# Design review: a minibinder for a short-chain dehydrogenase/reductase

The target was a short-chain dehydrogenase/reductase from the Pentapetalae group of flowering plants, possibly just one domain of the protein. Its site was a largely hydrophobic surface comprising the C-terminal strand and nearby helices and loops.

Target sequence: MWWFERNDLSGFSASSTAEQVTEGIDGSGLTAIVTGASSGIGFETARVLALRGVHVVMAVRNIAAGNEVQGTIIKENPCAKVNAMELDLSSIASVRKFATEFNSSGLPLNILM

Starting binder, 75 residues: MSELELLADEAGADMAIALMPDDNGGINYRIKVRDKKLSPEQKELMKRIAKHYVEEYAPDNKELVERVKKEIDEL

Modelled complex:
């Protein structure tokens, strides 16, 4: 059982992008909360979900950084439905405030990451 | 971990996937699925992004990544 490594990375690459793995799927009508969305894998997750039509709430500790990331996403995808909300996962009070504010929006929550 | 579970419960999440580093360079994880009205296509999107997230979160722990991905596939 041999795998090809050079020009075929589709089955072997740990660097497959979220765009490649979600291509062709429509996320319209879904809402997601993504924690840690201002950098790293959280940012990529939020960006790609928004690219697929998901309404993304970016739960970030630094709201200024979150607003900057939102602008970056919208610049690349003007139809993106993405906004930032402050969340401190070390604070139960912050979590409850976040949940109260999210619930007041009337949006469903299909996935939390 | 309990803070993310609280958020999932308070906000009524259909699916919640939480990953945190453990002391050994691996991950602690929770996967929670509630009653949901997701179409097969919507569910597939959620599964694909979640599997990618796990791969990127702990790329060096392939055994754990494969196990978590298998659990995701069975949702």
């Amino acid at each position: 059982m041999w795998w090809f490594e050079r020009n075929d990375l589709s089955g072997f690459s740990a660097s497959s992008t979220a765009e490649q793995v979600t291509e062709g799927i429509d996320g319209s009508g879904l809402t997601a909360i993504v924690t840690g969305a201002s950098s790293g894998i959280g940012f990529e997750t939020a960006r790609v979900l928004a690219l697929r039509g998901v309404h993304v709430v970016m739960a970030v500790r630094n709201i200024a950084a979150g607003n900057e990331v939102q602008g970056t996403i919208i610049k690349e995808n003007p139809c993106a439905k993405v906004n930032a909300m402050e969340l401190d996962l070390s604070s139960i009070a912050s979590v409850r405030k976040f949940a109260t504010e999210f619930n007041s929006s009337g949006l469903p929550l299909n996935i939390l990451m | 971990m309990s803070e993310l579970e609280l958020l999932a419960d308070e906000a009524g999440a259909d699916m919640a996937i939480a990953l945190m580093p453990d002391d050994n360079g691996g991950i602690n994880y929770r996967i929670k699925v509630r009653d949901k009205k997701l179409s097969p296509e919507q569910k597939e999107l959620m599964k694909r992004i979640a599997k990618h997230y796990v791969e990127e979160y702990a790329p060096d722990n392939k055994e754990l990544v494969e196990r978590v991905k298998k659990e995701i596939d069975e949702l």

All structures and binding outcomes here were computed predictions, and none was measured in an experiment.

The binder's first strand paired with target residues Asn110 to Leu112. Its first helix lay against target Leu89, Val95 and Phe98, while its second ran across target Ile25, Leu49 and Ile41. Each variant was made from, and compared with, the best design so far, called the parent sequence.

## K37N

K37N was predicted to leave binding essentially unchanged. Neither lysine nor asparagine made a lasting target contact from this binder loop, which probably explains why losing the charge mattered little. The parent sequence was retained.

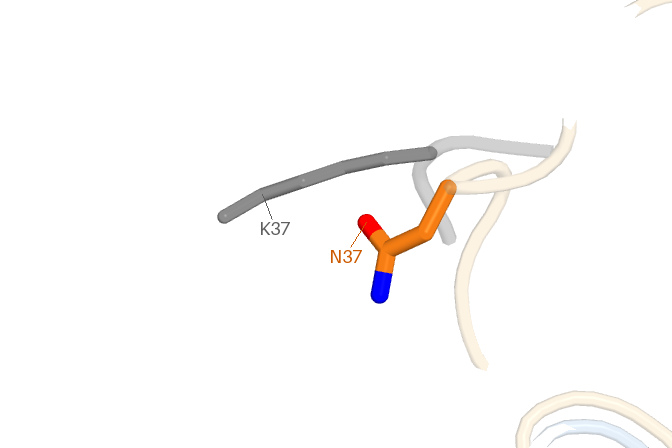
K37N, with the old side chain gray and the new one orange; target residues, blue in close-ups, were too distant to draw. These views use one predicted model apiece and draw its polar contacts as dashes; a bond that most other predictions lack is treated as absent in the text.

## L38M + A50M

With L38M + A50M adopted, the target was expected to be held more tightly. In the binder loop, Met38 kept leucine's contact with target Asn110 and also reached Leu30. In the second helix, Ala50 had only grazed target Met113, whereas Met50 rested against target Ile111. Long, flexible side chains plausibly filled space beside these hydrophobic residues, though neither replacement was tested alone. Both were carried forward.

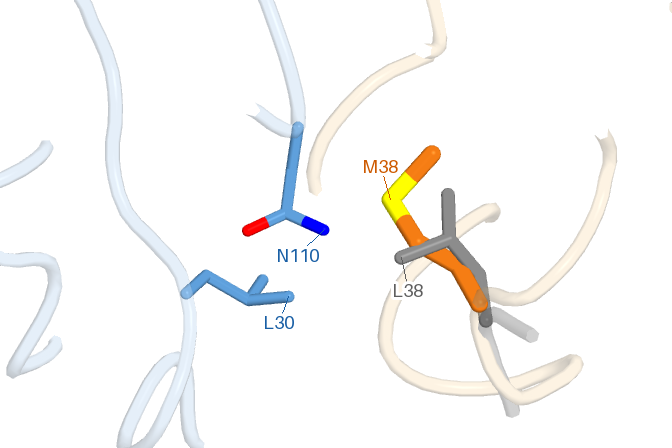
L38M beside target Leu30 and Asn110.

## M15A + M38F

Relative to the parent sequence, M15A + M38F was likely neutral for predicted binding. Binder Ala15 preserved the strand's hydrogen bonds to target Asn110 and Leu112, which needed only backbone atoms. Binder Phe38 still met target Leu30 but no longer Asn110. Neither replacement was kept.

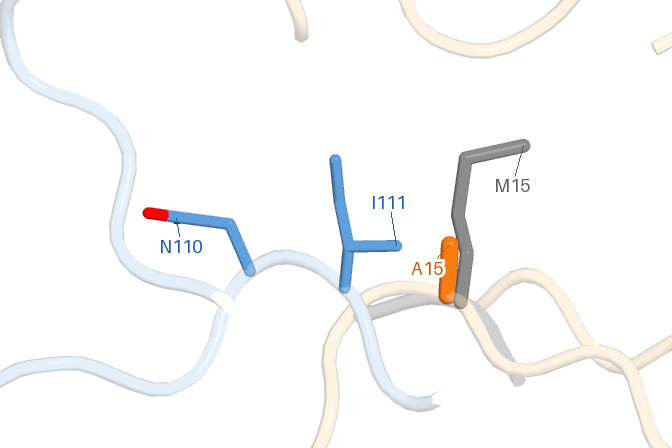
M15A beside target Asn110 and Ile111.

## G12L + D14L

In the model, G12L + D14L probably left the binder holding the target far less tightly. In the loop before the binder's strand, Gly12 had brushed target Leu109, and Asp14 had hydrogen-bonded to target Asn110 and the Leu109 backbone. The variant could not be placed reliably, so its contacts were unknown. Losing glycine's flexibility or aspartate's polar group may have disrupted the loop, and the pair was dropped.

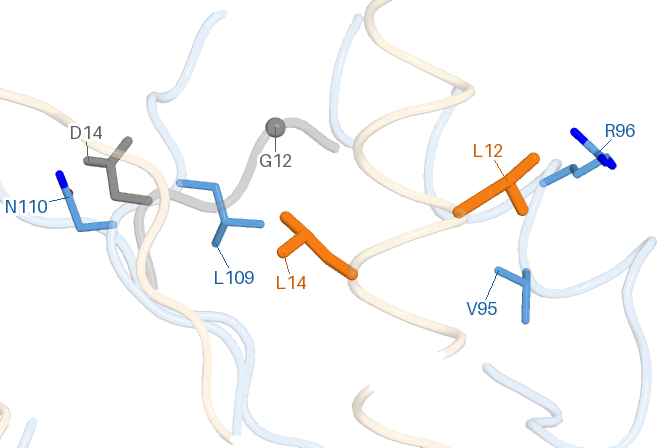
G12L + D14L laid onto the parent sequence's pose, with target Val95, Arg96, Leu109 and Asn110.

## L7Y + M15F

L7Y + M15F weakened predicted binding. Leu7, in the binder's first helix, had nestled among target Val95, Phe98, Ala99 and Leu112. Tyrosine kept only Ala99 of these, reaching instead to target Leu109 and hydrogen-bonding to Asn103. Binder Phe15 maintained the strand pairing. The new polar bond may have been a poor exchange for hydrophobic packing, although the replacements were not separated. The parent sequence stood.

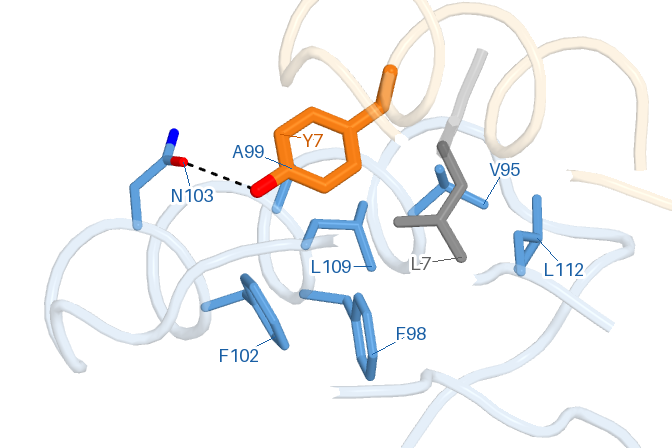
L7Y among target Val95, Phe98, Ala99, Asn103, Leu109 and Leu112.

## L4F

With L4F in place, the target was predicted to be gripped more tightly. Leu4, in the binder's first helix, had touched target Leu89, while phenylalanine lay against target Leu112 and Met113. Binder Glu3 also gained contact with target Ile92. The larger ring probably helped by tying the helix to the target's hydrophobic terminal strand. This single replacement joined the parent sequence.

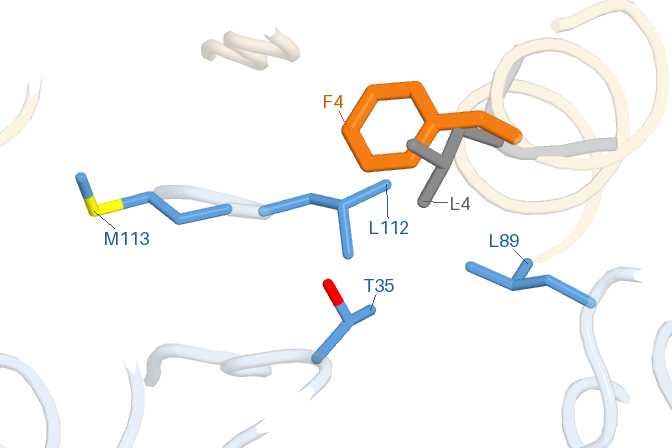
L4F with target Thr35, Leu89, Leu112 and Met113.

## L45V + M46F

L45V + M46F was computed as likely detrimental to binding. In the binder's second helix, Leu45 had spanned target Thr22, Ile25 and Arg52, but valine reached only Ile25. Binder Phe46 kept methionine's contact with target Ile111 and added Leu30, Leu49 and Asn110. The ring's wider reach may have crowded the site or failed to offset the shorter valine. Neither was adopted.

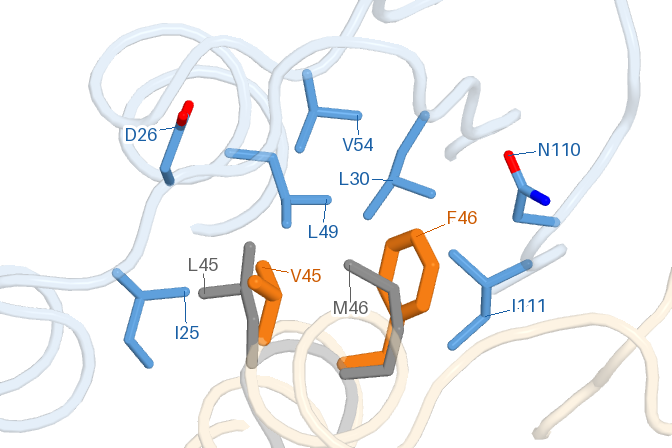
L45V + M46F with target Ile25, Leu30, Leu49, Asn110 and Ile111.

## Q42A + M50Q

Q42A + M50Q probably left the binder less tightly bound, as modelled. In its second helix, Ala42 retained glutamine's contact with target Leu30 and added Ile111. Binder Gln50, however, gave up methionine's packing against Ile111 and only skimmed target Met113, which also lost contact with binder Ile17 and Tyr53. A polar amide plausibly suited this greasy patch poorly. The pair was set aside.

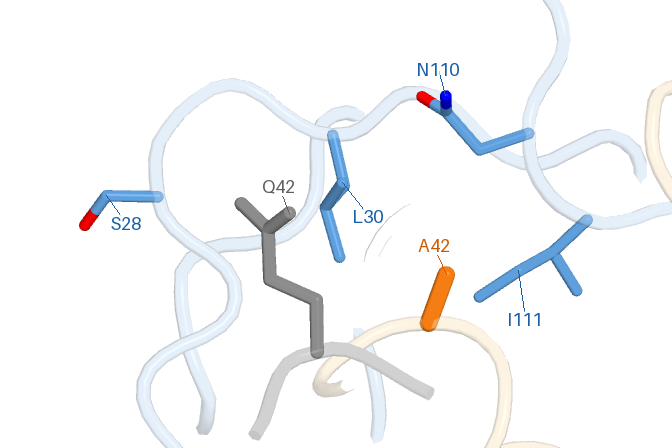
Q42A with target Ser28, Leu30, Asn110 and Ile111.

## E44R + E56I

E44R + E56I was predicted to weaken binding. Binder Glu44 had leaned on target Ile25, which arginine scarcely reached. Farther along the second helix, Ile56 met target Ile41 just as glutamate had. Removing two negative charges and adding a positive one may have mattered, but the contacts offered no clear explanation. The parent sequence remained.

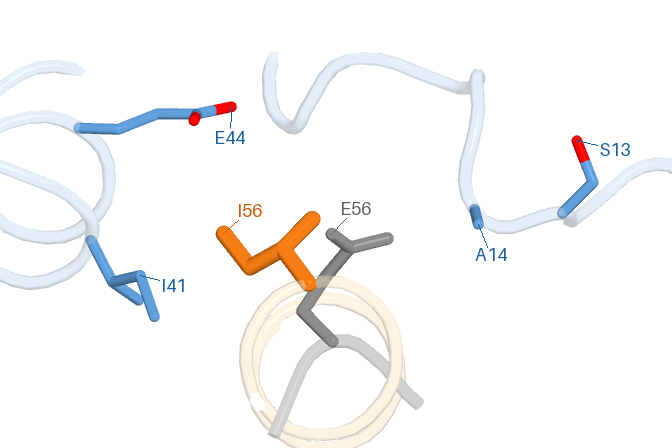
E56I with target Ser13, Ala14, Ile41 and Glu44.

## L7I + E10W

Were L7I + E10W adopted, the model indicated, the target would be held far more weakly. Binder Ile7 kept leucine's partners and added target Leu87, while binder Trp10 spread over target Val95, Arg96 and Ala99. Meanwhile, binder Glu3 lost target Leu89 and Ile92, and binder Leu6 lost Val95. The bulky indole or the β-branched isoleucine may have displaced the start of the helix. Both were discarded.

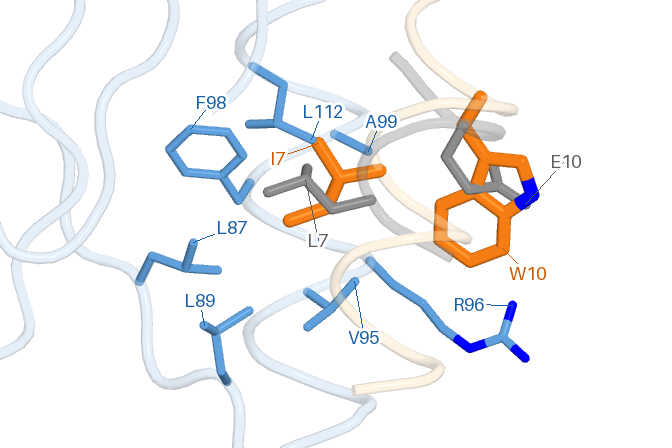
L7I + E10W with target Leu87, Val95, Arg96, Phe98, Ala99 and Leu112.

## P59K

Against the parent sequence, P59K was likely neutral for computed binding. This binder loop position had no persistent target contact as either proline or lysine, consistent with a place outside the interface. The replacement was not carried forward.

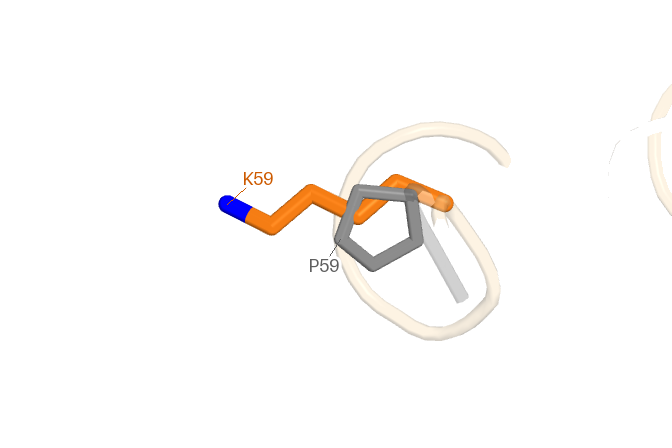
P59K, with no target residue near enough to draw.

## I17L + H52N

By prediction, I17L + H52N probably left the binder more tightly bound. On its strand, Leu17 kept the backbone bond to target Leu112 but lost isoleucine's contact with Met113. Binder His52 had touched target Thr17 and Ala18, whereas asparagine touched only Ala18. Elsewhere, binder Ile49 gained target Val48 and binder Met50 gained Met113, suggesting that the second helix settled more snugly. Both replacements were kept.

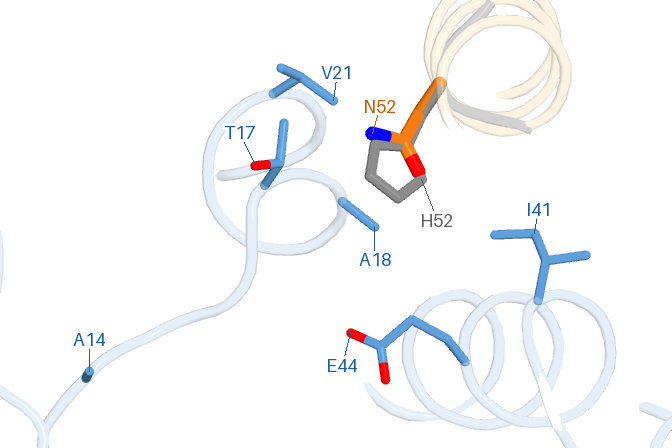
H52N with target Thr17, Ala18, Val21 and Ile41.

## V33A + D35S

V33A + D35S strengthened predicted binding. Position 33 lay in the binder's second strand and position 35 in the following loop, and neither engaged the target steadily before or after. The contacts did not explain the gain, although an effect on the binder's own fold was possible. Both entered the parent sequence.

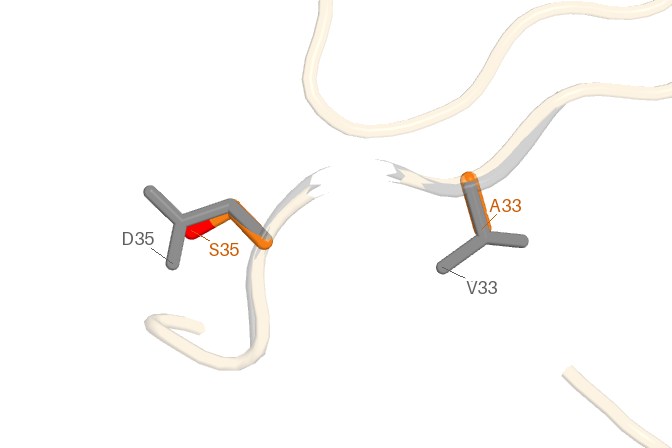
V33A + D35S, with no target residue within drawing distance.

## L7M + A11P

With L7M + A11P, the target was expected to be held far more weakly. Binder Met7 kept leucine's contacts and added target Leu87. Binder Pro11 pressed against target Ala99, Phe102 and Leu109, which alanine had only brushed, but binder Glu10 lost its backbone hydrogen bond to target Asn103. Proline lacks the amide hydrogen that a helix uses and may have distorted this turn. The variant was dropped.

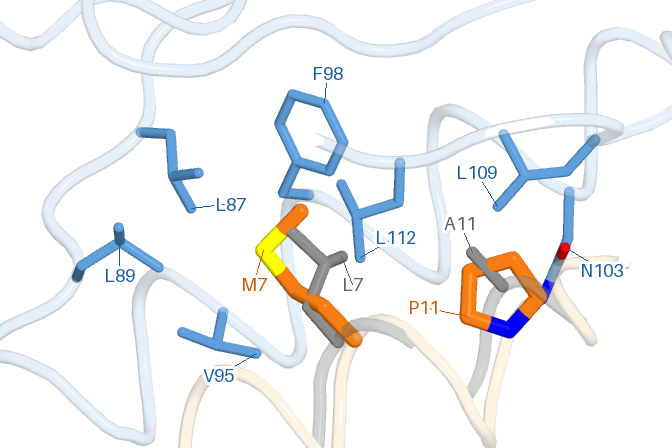
L7M + A11P with target Leu87, Val95, Phe98, Asn103, Leu109 and Leu112.

## R48M + I49V

Relative to the parent sequence, R48M + I49V was likely detrimental to modelled binding. In the binder's second helix, Met48 still lay against target Val21 and Ile25 and added Thr22, but could not reproduce arginine's hydrogen bond to the Val21 backbone. Binder Val49 kept target Leu49 while trading Thr22 and Val48 for Met113. A salt bridge between binder Glu10 and target Arg96 also disappeared. Any of these losses could have contributed, and neither replacement was kept.

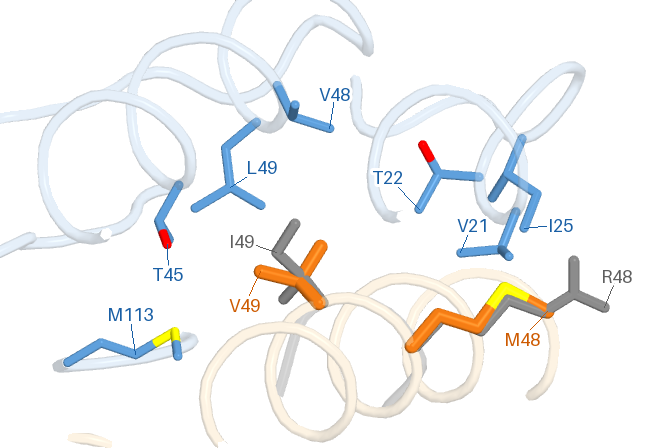
R48M + I49V with target Val21, Thr22, Ile25, Val48, Leu49 and Met113.

## L7Y + A16Y

L7Y + A16Y greatly weakened predicted binding. Binder Tyr7 again abandoned target Val95, Phe98 and Leu112, touching Ala99 and hydrogen-bonding to Asn103. On the binder's strand, Tyr16 pressed on target Leu112, which alanine had hardly met. Binder Phe4 lost target Met113 and gained Thr35 and Leu87, suggesting that the added rings shifted the first helix. The parent sequence stood.

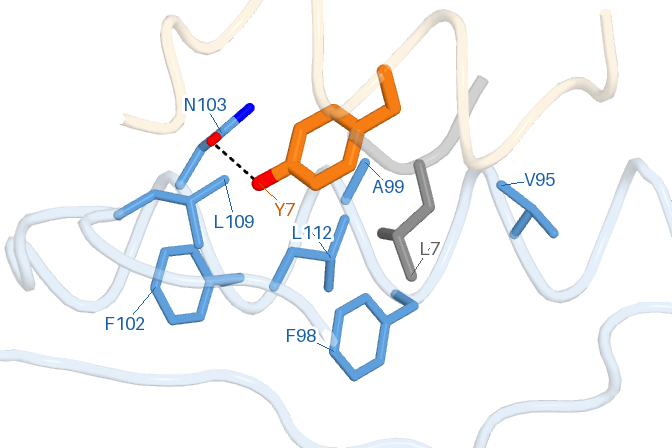
L7Y with target Val95, Phe98, Ala99, Asn103 and Leu112.

## E3F + A11R

E3F + A11R probably left the binder far less tightly bound in the model. Binder Phe3 lost glutamate's contact with target Ile92 but extended to Ile33, Thr35, Leu87, Phe98 and Leu112. Binder Arg11 added hydrogen bonds to target Asn103 and the Leu107 backbone. However, binder Phe4 lost target Met113, and binder Leu7 lost target Val95 and Leu112. The new ring may have competed for space those residues already filled. Neither replacement was adopted.

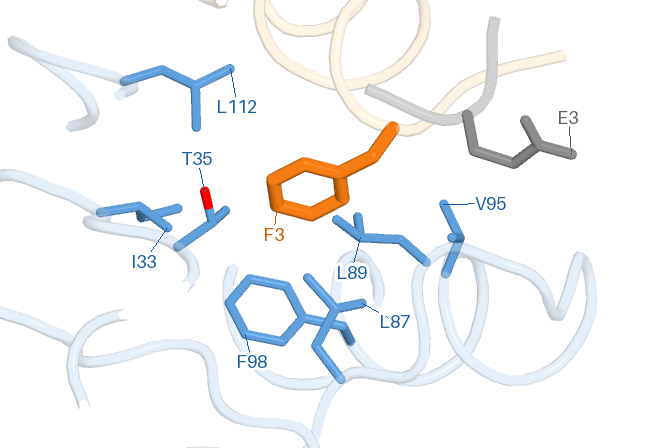
E3F with target Ile33, Thr35, Leu87, Leu89, Val95, Phe98 and Leu112.

## E3I + D14T

Had E3I + D14T been adopted, the predicted hold on the target would have been weaker. Binder Ile3 kept target Leu89, Ile92 and Val95 and added Ser90 and Ser91. Binder Thr14 gained a hydrogen bond to the target Leu109 backbone but lost aspartate's bond to Asn110. That loss, or removing the acidic group at binder position 3, could have been responsible. The parent sequence was retained.

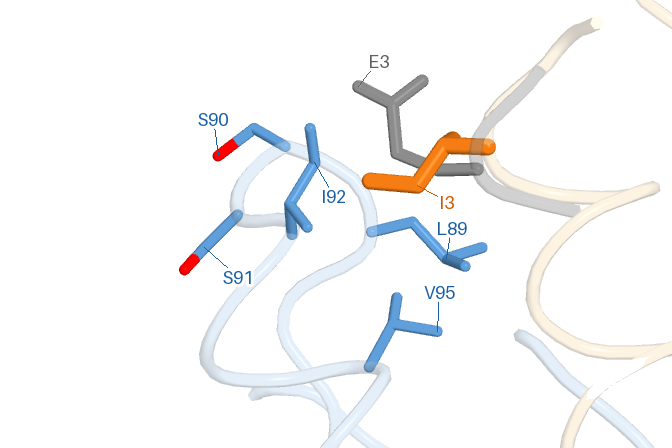
E3I with target Leu89, Ser90, Ser91, Ile92 and Val95.

## A16I

A16I was computed as likely harmful to binding relative to the parent sequence. Isoleucine turned the binder strand's glancing contact with target Leu112 into full packing, and binder Leu17 gained target Met113. Yet binder Glu10 lost its salt bridge to target Arg96. Extra bulk on the strand may have nudged the first helix aside, and the replacement was not kept.

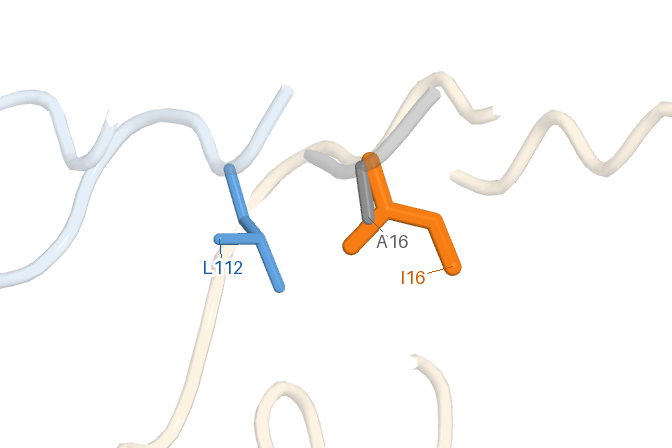
A16I beside target Leu112.

## The resulting design

The best design carried L4F + I17L + V33A + D35S + L38M + A50M + H52N. It was predicted to bind far better than the starting binder, and its interface was modelled with confidence.

Final sequence: MSEFELLADEAGADMALALMPDDNGGINYRIKARSKKMSPEQKELMKRIMKNYVEEYAPDNKELVERVKKEIDEL

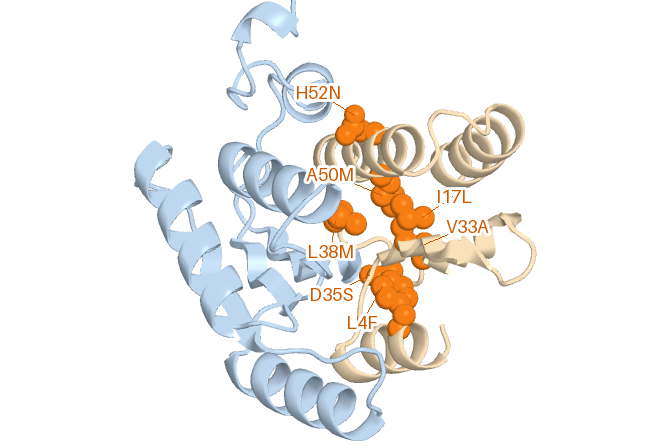
The final complex, with the target pale blue, the binder pale orange and side chains that differ from the start as orange spheres.

## What this target wanted from a binder

The predictions favored a paired strand flanked by well-fitted hydrophobic side chains. Binder positions 14, 15 and 17 formed backbone bonds to target Leu109, Asn110 and Leu112. Within that binder segment, alanine was preferred to isoleucine at 16, and both variants that replaced Asp14 fared worse, each alongside another change.

In the binder's first helix, the predictions favored aromatic Phe4 against target Leu112 and Met113, and aliphatic Leu7 against target Val95, Phe98 and Leu112, with acidic Glu10 facing target Arg96. In the second helix, they favored nonpolar Leu45, Ile49 and Met50 across target Ile25, Leu49, Ile111 and Met113, with binder Arg48 bonding to the backbone of target Val21. Binder Met38 extended this cover to target Leu30. Apart from Phe4 and Ala16, these preferences rested on paired replacements and were less certain.

The predictions disfavored variants with tyrosine at binder position 7, tryptophan at 10, proline at 11, leucines at 12 and 14, hydrophobic residues at 3, valine at 45 or 49, or glutamine at 50. Several of these gained contacts locally while established ones were lost, so added bulk looked most promising where it left the existing packing and hydrogen bonds largely intact.